Target, a plasmid stabilization protein from Campylobacterota: MEQSVRFDLEFDVIVQFIAKDSPLRALKFFDEVIDKIENIPNNPYAYRKKENAIDKNVRELIYKGYTIPFEIDNKKQKIIILGIFNQNLWE

Starting binder, a nanobody numbered sequentially along its chain: DVQLVESGGGLVHPGGSLRLSCAASGRTVNILYEGWFRQAPGKDREFVAAIVNPRERKYYADSVQGRFTISRDNDKNSVYLQMNSLKPEDTAVYYCAARGKDPDNDGLNVLYYWGRGTQVTVSS

A model of the two together, with the target as the first chain:
């Protein structure tokens, strides 16, 4: 499994935002997201298909109001985490 | 398995400084973050500081912000806590902790690792 640079940057911003209020809550959120994405390979096709991903097998993990798109790369037999976002909180 | 060993604790006067070290040994895991927690007698274990991979972002409890600094030496596989301007309320056993994943695990278990602790006493 692979995490994109976009995911790393977006995740970092969210964790820093939570940590301004509570560093412990930020670490808990970090742990929860990591646990969720690490579980994707167990059943990647159980997740909702992303509407506009005709050329790629892209699905979405939804967690606590955040959307985490990921790609199933069957040729390389891996999952690629593409991002994490909640448009209602940050632009 | 991974072992974390703390060192550098001791007795200091208020306003003094200590540097805690945490050396990791044993089986290699993918470290997600490392940190320090502390427990005073009769109190719950509380968060002190963390350094989070991959960007090595540093987070501190409000009670230590500006006085403590967490850092990592990847060559020595060690994490440090520089504690300045120590106060009696900083007296506690300090534990090094890590959250890691075995690189051969299919992602089902992300494990916590804890050291045995080192005593820090701040007293006149």
């Amino acid at each position: 499994m692979e995490q994109s640079v976009r995911f790393d940057l977006e995740f970092d911003v969210i964790v820093q935002f939570i940590a301004k209020d509570s560093p412990l809550r930020a670490l808990k959120f970090f742990d929860e997201v990591i646990d969720k994405i690490e579980n994707i390979p167990n059943n990647p096709y159980a997740y909702r298909k992303k509407e506009n991903a005709i050329d790629k097998n892209v699905r979405e993990l939804i967690y606590k109001g955040y959307t985490i798109p990921f790609e199933i790369d069957n040729k390389k037999q891996k999952i690629i985490i593409l991002g994490i976002f909640n448009q209602n909180l940050w632009e | 398995d991974v072992q974390l060993v703390e060192s550098g604790g001791g007795l200091v006067h208020p306003g003094g400084s200590l540097r805690l070290s945490c050396a990791a040994s044993g089986r290699t895991v993918n470290i997600l973050y490392e940190g320090w927690f502390r427990q005073a007698p009769g109190k719950d274990r509380e968060f002190v500081a963390a350094i989070v991979n991959p960007r090595e972002r540093k987070y501190y409890a409000d009670s230590v912000q500006g006085r403590f600094t967490i850092s990592r030496d990847n060559d020595k596989n060690s994490v440090y806590l520089q504690m300045n301007s120590l106060k009696p309320e900083d007296t506690a056993v300090y534990y090094c902790a890590a959250r890691g994943k075995d690189p051969d695990n299919d992602g089902l278990n992300v494990l916590y690792y804890w050291g045995r602790g080192t005593q820090v006493t701040v007293s006149s």

The site is mostly helical. The target's Pro23, Leu27, Phe30 and Ile34 form a hydrophobic patch, bordered by acidic Asp12, Asp31, Asp35 and Glu38. The binder meets it with all three CDR loops and a framework residue, Phe47. Every structure and outcome here is a model's prediction, not an experimental result.

## Trial 1

What is the expected effect of Y33I, in CDR1? It is expected to diminish binding sharply, so the starting design stays. The binder's Tyr33 packs against the target's Leu27, Phe30 and Asp31 and hydrogen-bonds to Asp31. Isoleucine has neither the broad ring nor the hydroxyl, which may be why the variant finds no reliable placement.

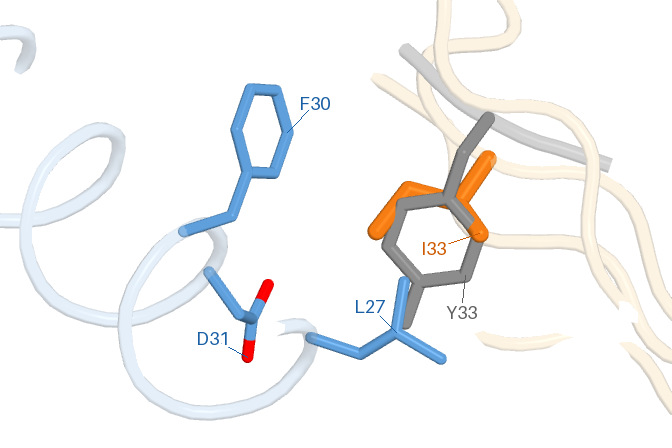
Y33I by target Leu27, Phe30 and Asp31, with the old side chain gray, the new one orange and target residues blue. Each close-up shows one of several predicted models, with close polar atoms joined by dashes; the text goes by what most predictions agree on, which may be fewer bonds.

## Trial 2

Are K101R and L108T, in CDR3, predicted to strengthen or weaken binding? They are predicted to strengthen it, and both carry forward. Arg101 keeps the lysine's salt bridge to the target's Glu38, packs against that residue and adds a hydrogen bond to the target's Gln3. Thr108 only grazes the target, as the leucine did. Arginine's longer reach is a plausible cause, though neither mutation is tested alone.

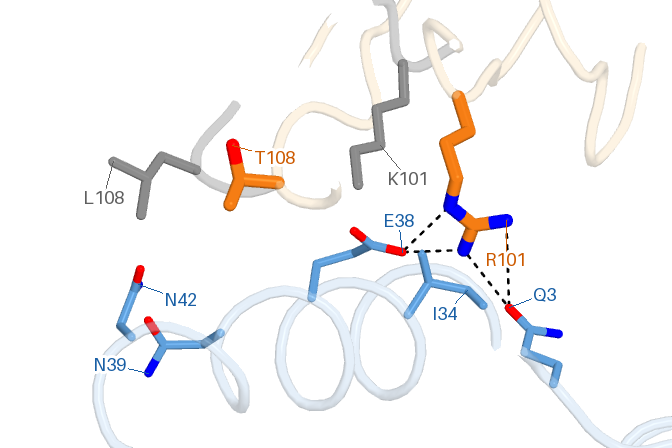
K101R and L108T near target Gln3, Glu38 and Asn42.

## Trial 3

Does Y33I with V110L compromise predicted binding or leave it intact? Predicted binding is compromised, and both are dropped. Val110, in CDR3, rests on the target's Ile34 and Glu38, but the variant has no dependable pose to compare. Losing Tyr33 could be explanation enough, so the leucine's effect is unknown.

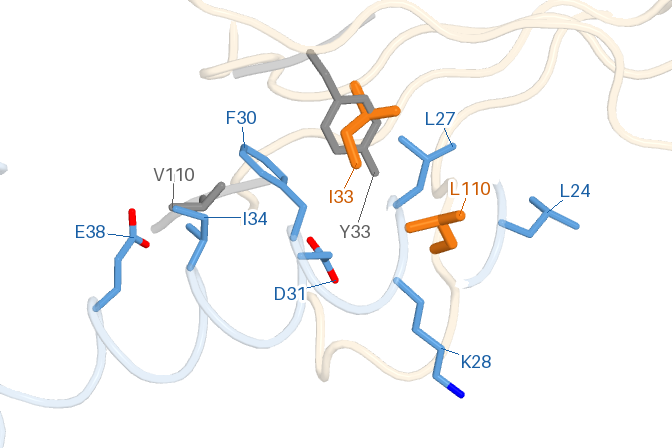
Y33I and V110L near target Leu27, Phe30, Asp31, Ile34 and Glu38.

## Trial 4

Consider V52Q, in CDR2: does it raise, lower or preserve predicted binding? It lowers it greatly and is discarded. Val52 packs against the target's Phe30, whereas the glutamine variant cannot be placed with confidence. A polar amide probably suits this greasy spot poorly.

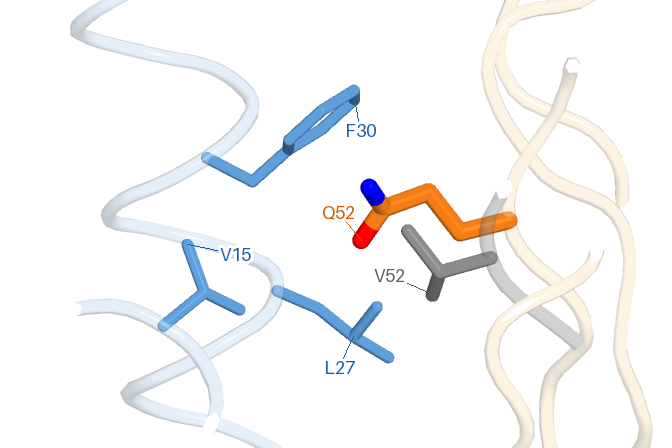
V52Q near target Val15, Leu27 and Phe30.

## Trial 5

In predicted binding, does R55F outperform, match or trail the best design so far? It outperforms it by a wide margin and carries forward. Arg55, in CDR2, packs on the target's Leu9 and Asp12 and forms a salt bridge with Asp12. Phenylalanine gives up the bridge but covers both residues plus the target's Asp8, which the binder's Pro54 now touches too. Broader packing seems worth more than the charge, perhaps because the binder's Arg57 already pairs with Asp12.

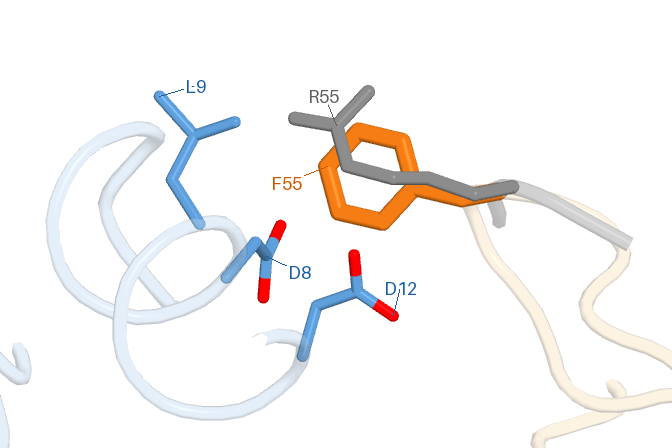
R55F by target Asp8, Leu9 and Asp12.

## Trial 6

What should we expect from G107L, in CDR3? Little change in binding is expected, and it is not kept. Gly107 only brushes the target's Glu38, and leucine makes no lasting contact, so its bulk apparently has nothing to bury against.

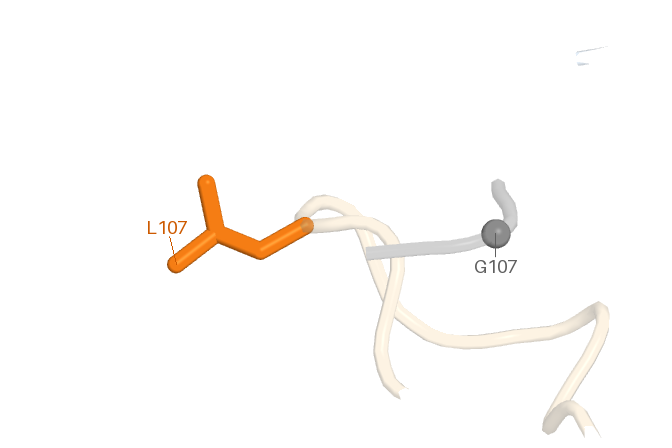
G107L, with the old binder laid onto the new pose and no target residue close enough to draw.

## Trial 7

Is R99N, in CDR3, predicted to strengthen or weaken binding? It is predicted to weaken it severely, so the arginine stays. Arg99 forms salt bridges with the target's Asp31 and Asp35. Short, neutral asparagine can replace neither, a likely reason the variant has no convincing pose.

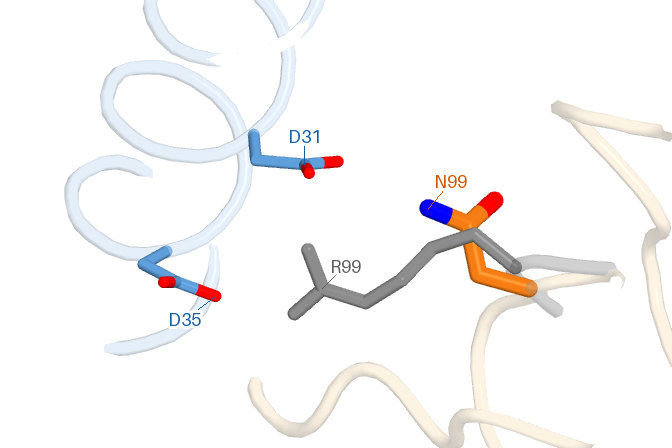
R99N by target Asp31 and Asp35, with the variant laid onto the earlier design's pose.

## Trial 8

Do N30G, in CDR1, and V52I compromise predicted binding or spare it? Predicted binding is intact but no better, so neither is kept. Binder position 30 makes no steady contact either way. Ile52 packs on the target's Phe30 as valine does, suggesting room for a slightly larger hydrophobic group. The binder's Arg99 gains contacts with the target's Ile34 and the backbone of Asp31, without evident benefit.

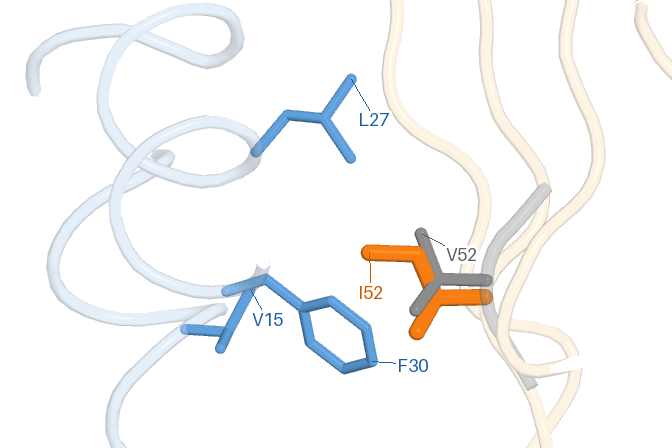
V52I near target Val15, Leu27 and Phe30.

## Trial 9

Take Y33I with L111F, in CDR3: does predicted binding rise, fall or hold? It falls, and the pair is set aside. Ile33 touches the target's Leu27 and Phe30, but the binder's hydrogen bonds from positions 33 and 112 to Asp31 vanish. Phe111 reaches the target's Leu27, which the leucine did not, while Val110 shifts from the target's Ile34 and Glu38 to Leu27, Lys28 and Asp31. The new packing apparently cannot cover the losses.

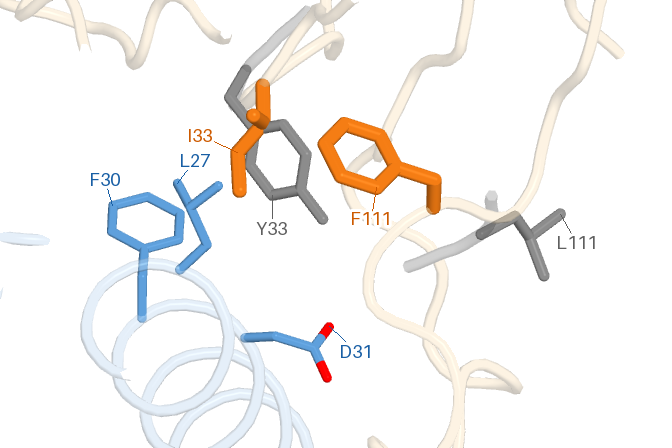
Y33I and L111F by target Leu27, Phe30 and Asp31.

## Trial 10

Does Y112N, in CDR3, put predicted binding ahead of, behind or level with the best design so far? It is on par and is not adopted. Tyr112 packs on and hydrogen-bonds to the target's Asp31, while asparagine loses touch. That bond may be dispensable because the binder's Tyr33 and Arg99 also hold Asp31.

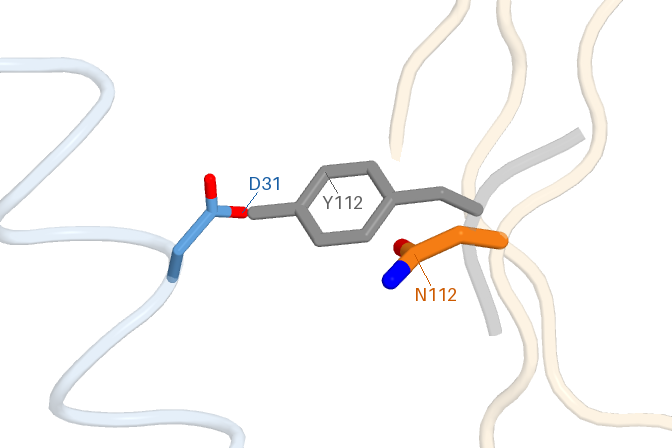
Y112N near target Asp31.

## Trial 11

What is the expected effect of Y33I with V52I? They are expected to diminish binding greatly and are dropped. Ile33 keeps only the target's Phe30, losing Leu27 and Asp31. Ile52 adds Leu27 to its contact with Phe30, but that seems a poor substitute for the tyrosine's ring and hydrogen bond.

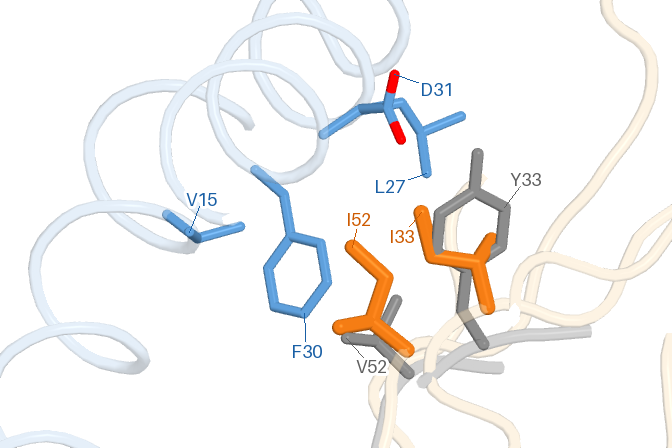
Y33I and V52I near target Val15, Leu27, Phe30 and Asp31.

## Trial 12

Are G107Y and T108S predicted to strengthen or weaken binding? Neither; predicted binding stays about the same, and they are not kept. Tyr107 finds no stable partner, and Ser108 skims the target's Glu38 as threonine does. This stretch of CDR3 appears peripheral.

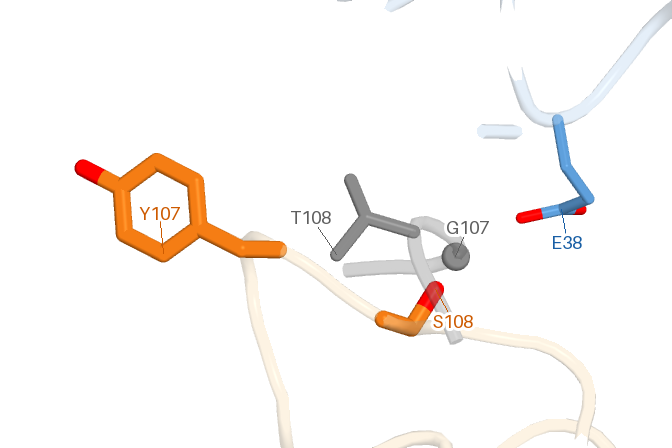
G107Y and T108S near target Glu38.

## Trial 13

Does L32S, in CDR1, compromise predicted binding or leave it sound? Predicted binding is badly compromised, so the leucine stays. Leu32 spans the target's Phe30 and Ile34, while small, polar serine reaches only Phe30. The binder's Val110 also loses the target's Ile34 and Glu38, and Arg101 its bond to Gln3, suggesting that the leucine helps seat CDR3.

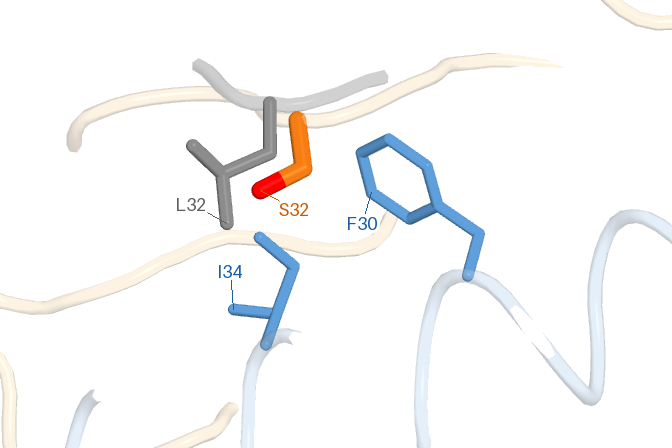
L32S by target Phe30 and Ile34.

## Trial 14

Consider G107Q: does it raise, lower or preserve predicted binding? It preserves it and is not adopted. Glutamine loses glycine's faint contact with the target's Glu38 and gains no steady one, so a polar side chain seems to matter as little here as a hydrophobic one.

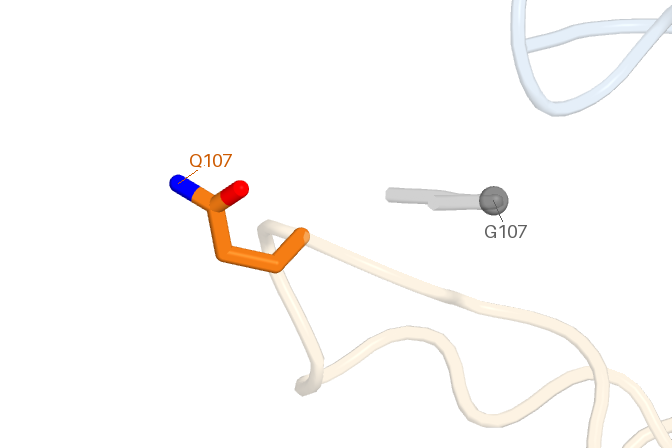
G107Q, with the old binder laid onto the new pose and no target residue close enough to draw.

## Trial 15

In predicted binding, does Y112K lead, trail or match the best design so far? It roughly matches it, and tyrosine stays. Lysine trades the hydrogen bond and packing on the target's Asp31 for a salt bridge. With the binder's Arg99 already paired there, another positive charge may add little.

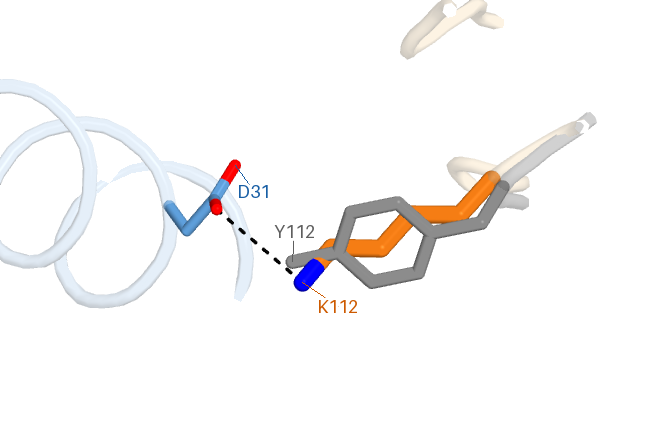
Y112K by target Asp31.

## Trial 16

What should we expect from V52I with N53W, both in CDR2? No real effect on binding is expected, and neither is kept. Ile52 adds the target's Leu27 to its packing on Phe30. Trp53, like the asparagine, only grazes Phe30, so its large ring probably goes unused.

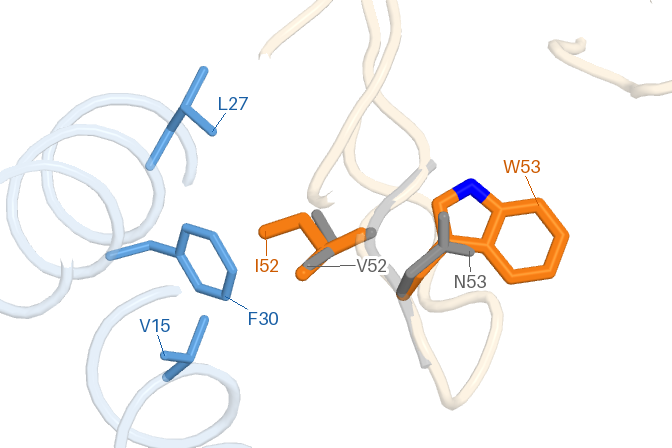
V52I and N53W near target Val15, Leu27 and Phe30.

## Trial 17

Are F55V and Y112F predicted to strengthen or weaken binding? They are predicted to weaken it and are dropped. Val55 keeps the target's Asp12 but loses Asp8 and Leu9, and the binder's Arg57 stops packing on Asp12. Phe112 loses the target's Asp31. Since position 112 tolerates other replacements, the smaller side chain at 55 is the likelier cause, though it is not tested alone.

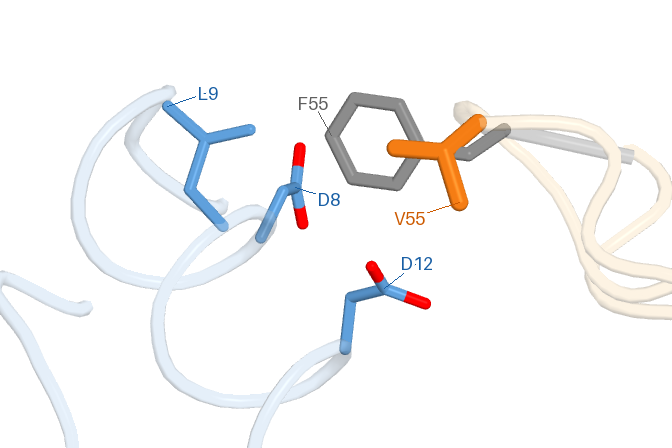
F55V by target Asp8, Leu9 and Asp12.

## What the target wants

The best design overall comes from trial 5 and carries R55F, K101R and L108T. It is predicted to bind far better than the start, with moderate confidence in the modelled interface.

Its sequence: DVQLVESGGGLVHPGGSLRLSCAASGRTVNILYEGWFRQAPGKDREFVAAIVNPFERKYYADSVQGRFTISRDNDKNSVYLQMNSLKPEDTAVYYCAARGRDPDNDGTNVLYYWGRGTQVTVSS

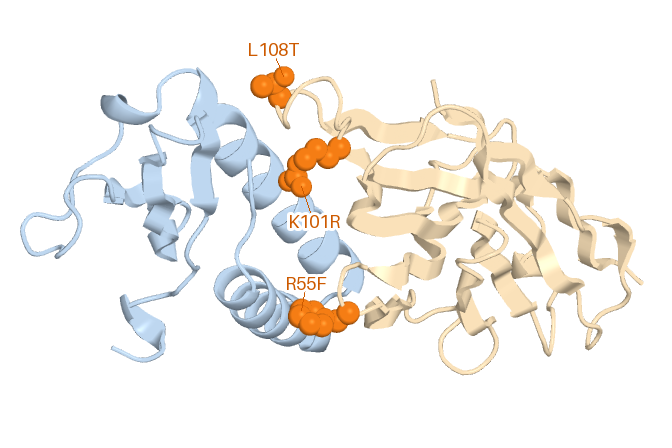
The final complex, with the target pale blue, the binder pale orange and side chains that differ from the start as orange spheres.

The predictions favor hydrophobic cover for the target's Leu27, Phe30 and Ile34: leucine at binder position 32, valine or isoleucine at 52, and tyrosine at 33, which also hydrogen-bonds to the target's Asp31. They favor phenylalanine at binder position 55, lying across the target's Asp8, Leu9 and Asp12. The acidic border suits arginine, at binder position 99 for Asp31 and Asp35 and probably at 101 for Glu38 and Gln3.

Binder positions 107 and 112 tolerate varied side chains without predicted gain. The changes to avoid, by these predictions, are small or polar replacements over the hydrophobic patch, and giving up the binder's Tyr33, the charge of Arg99 or, probably, the ring of Phe55.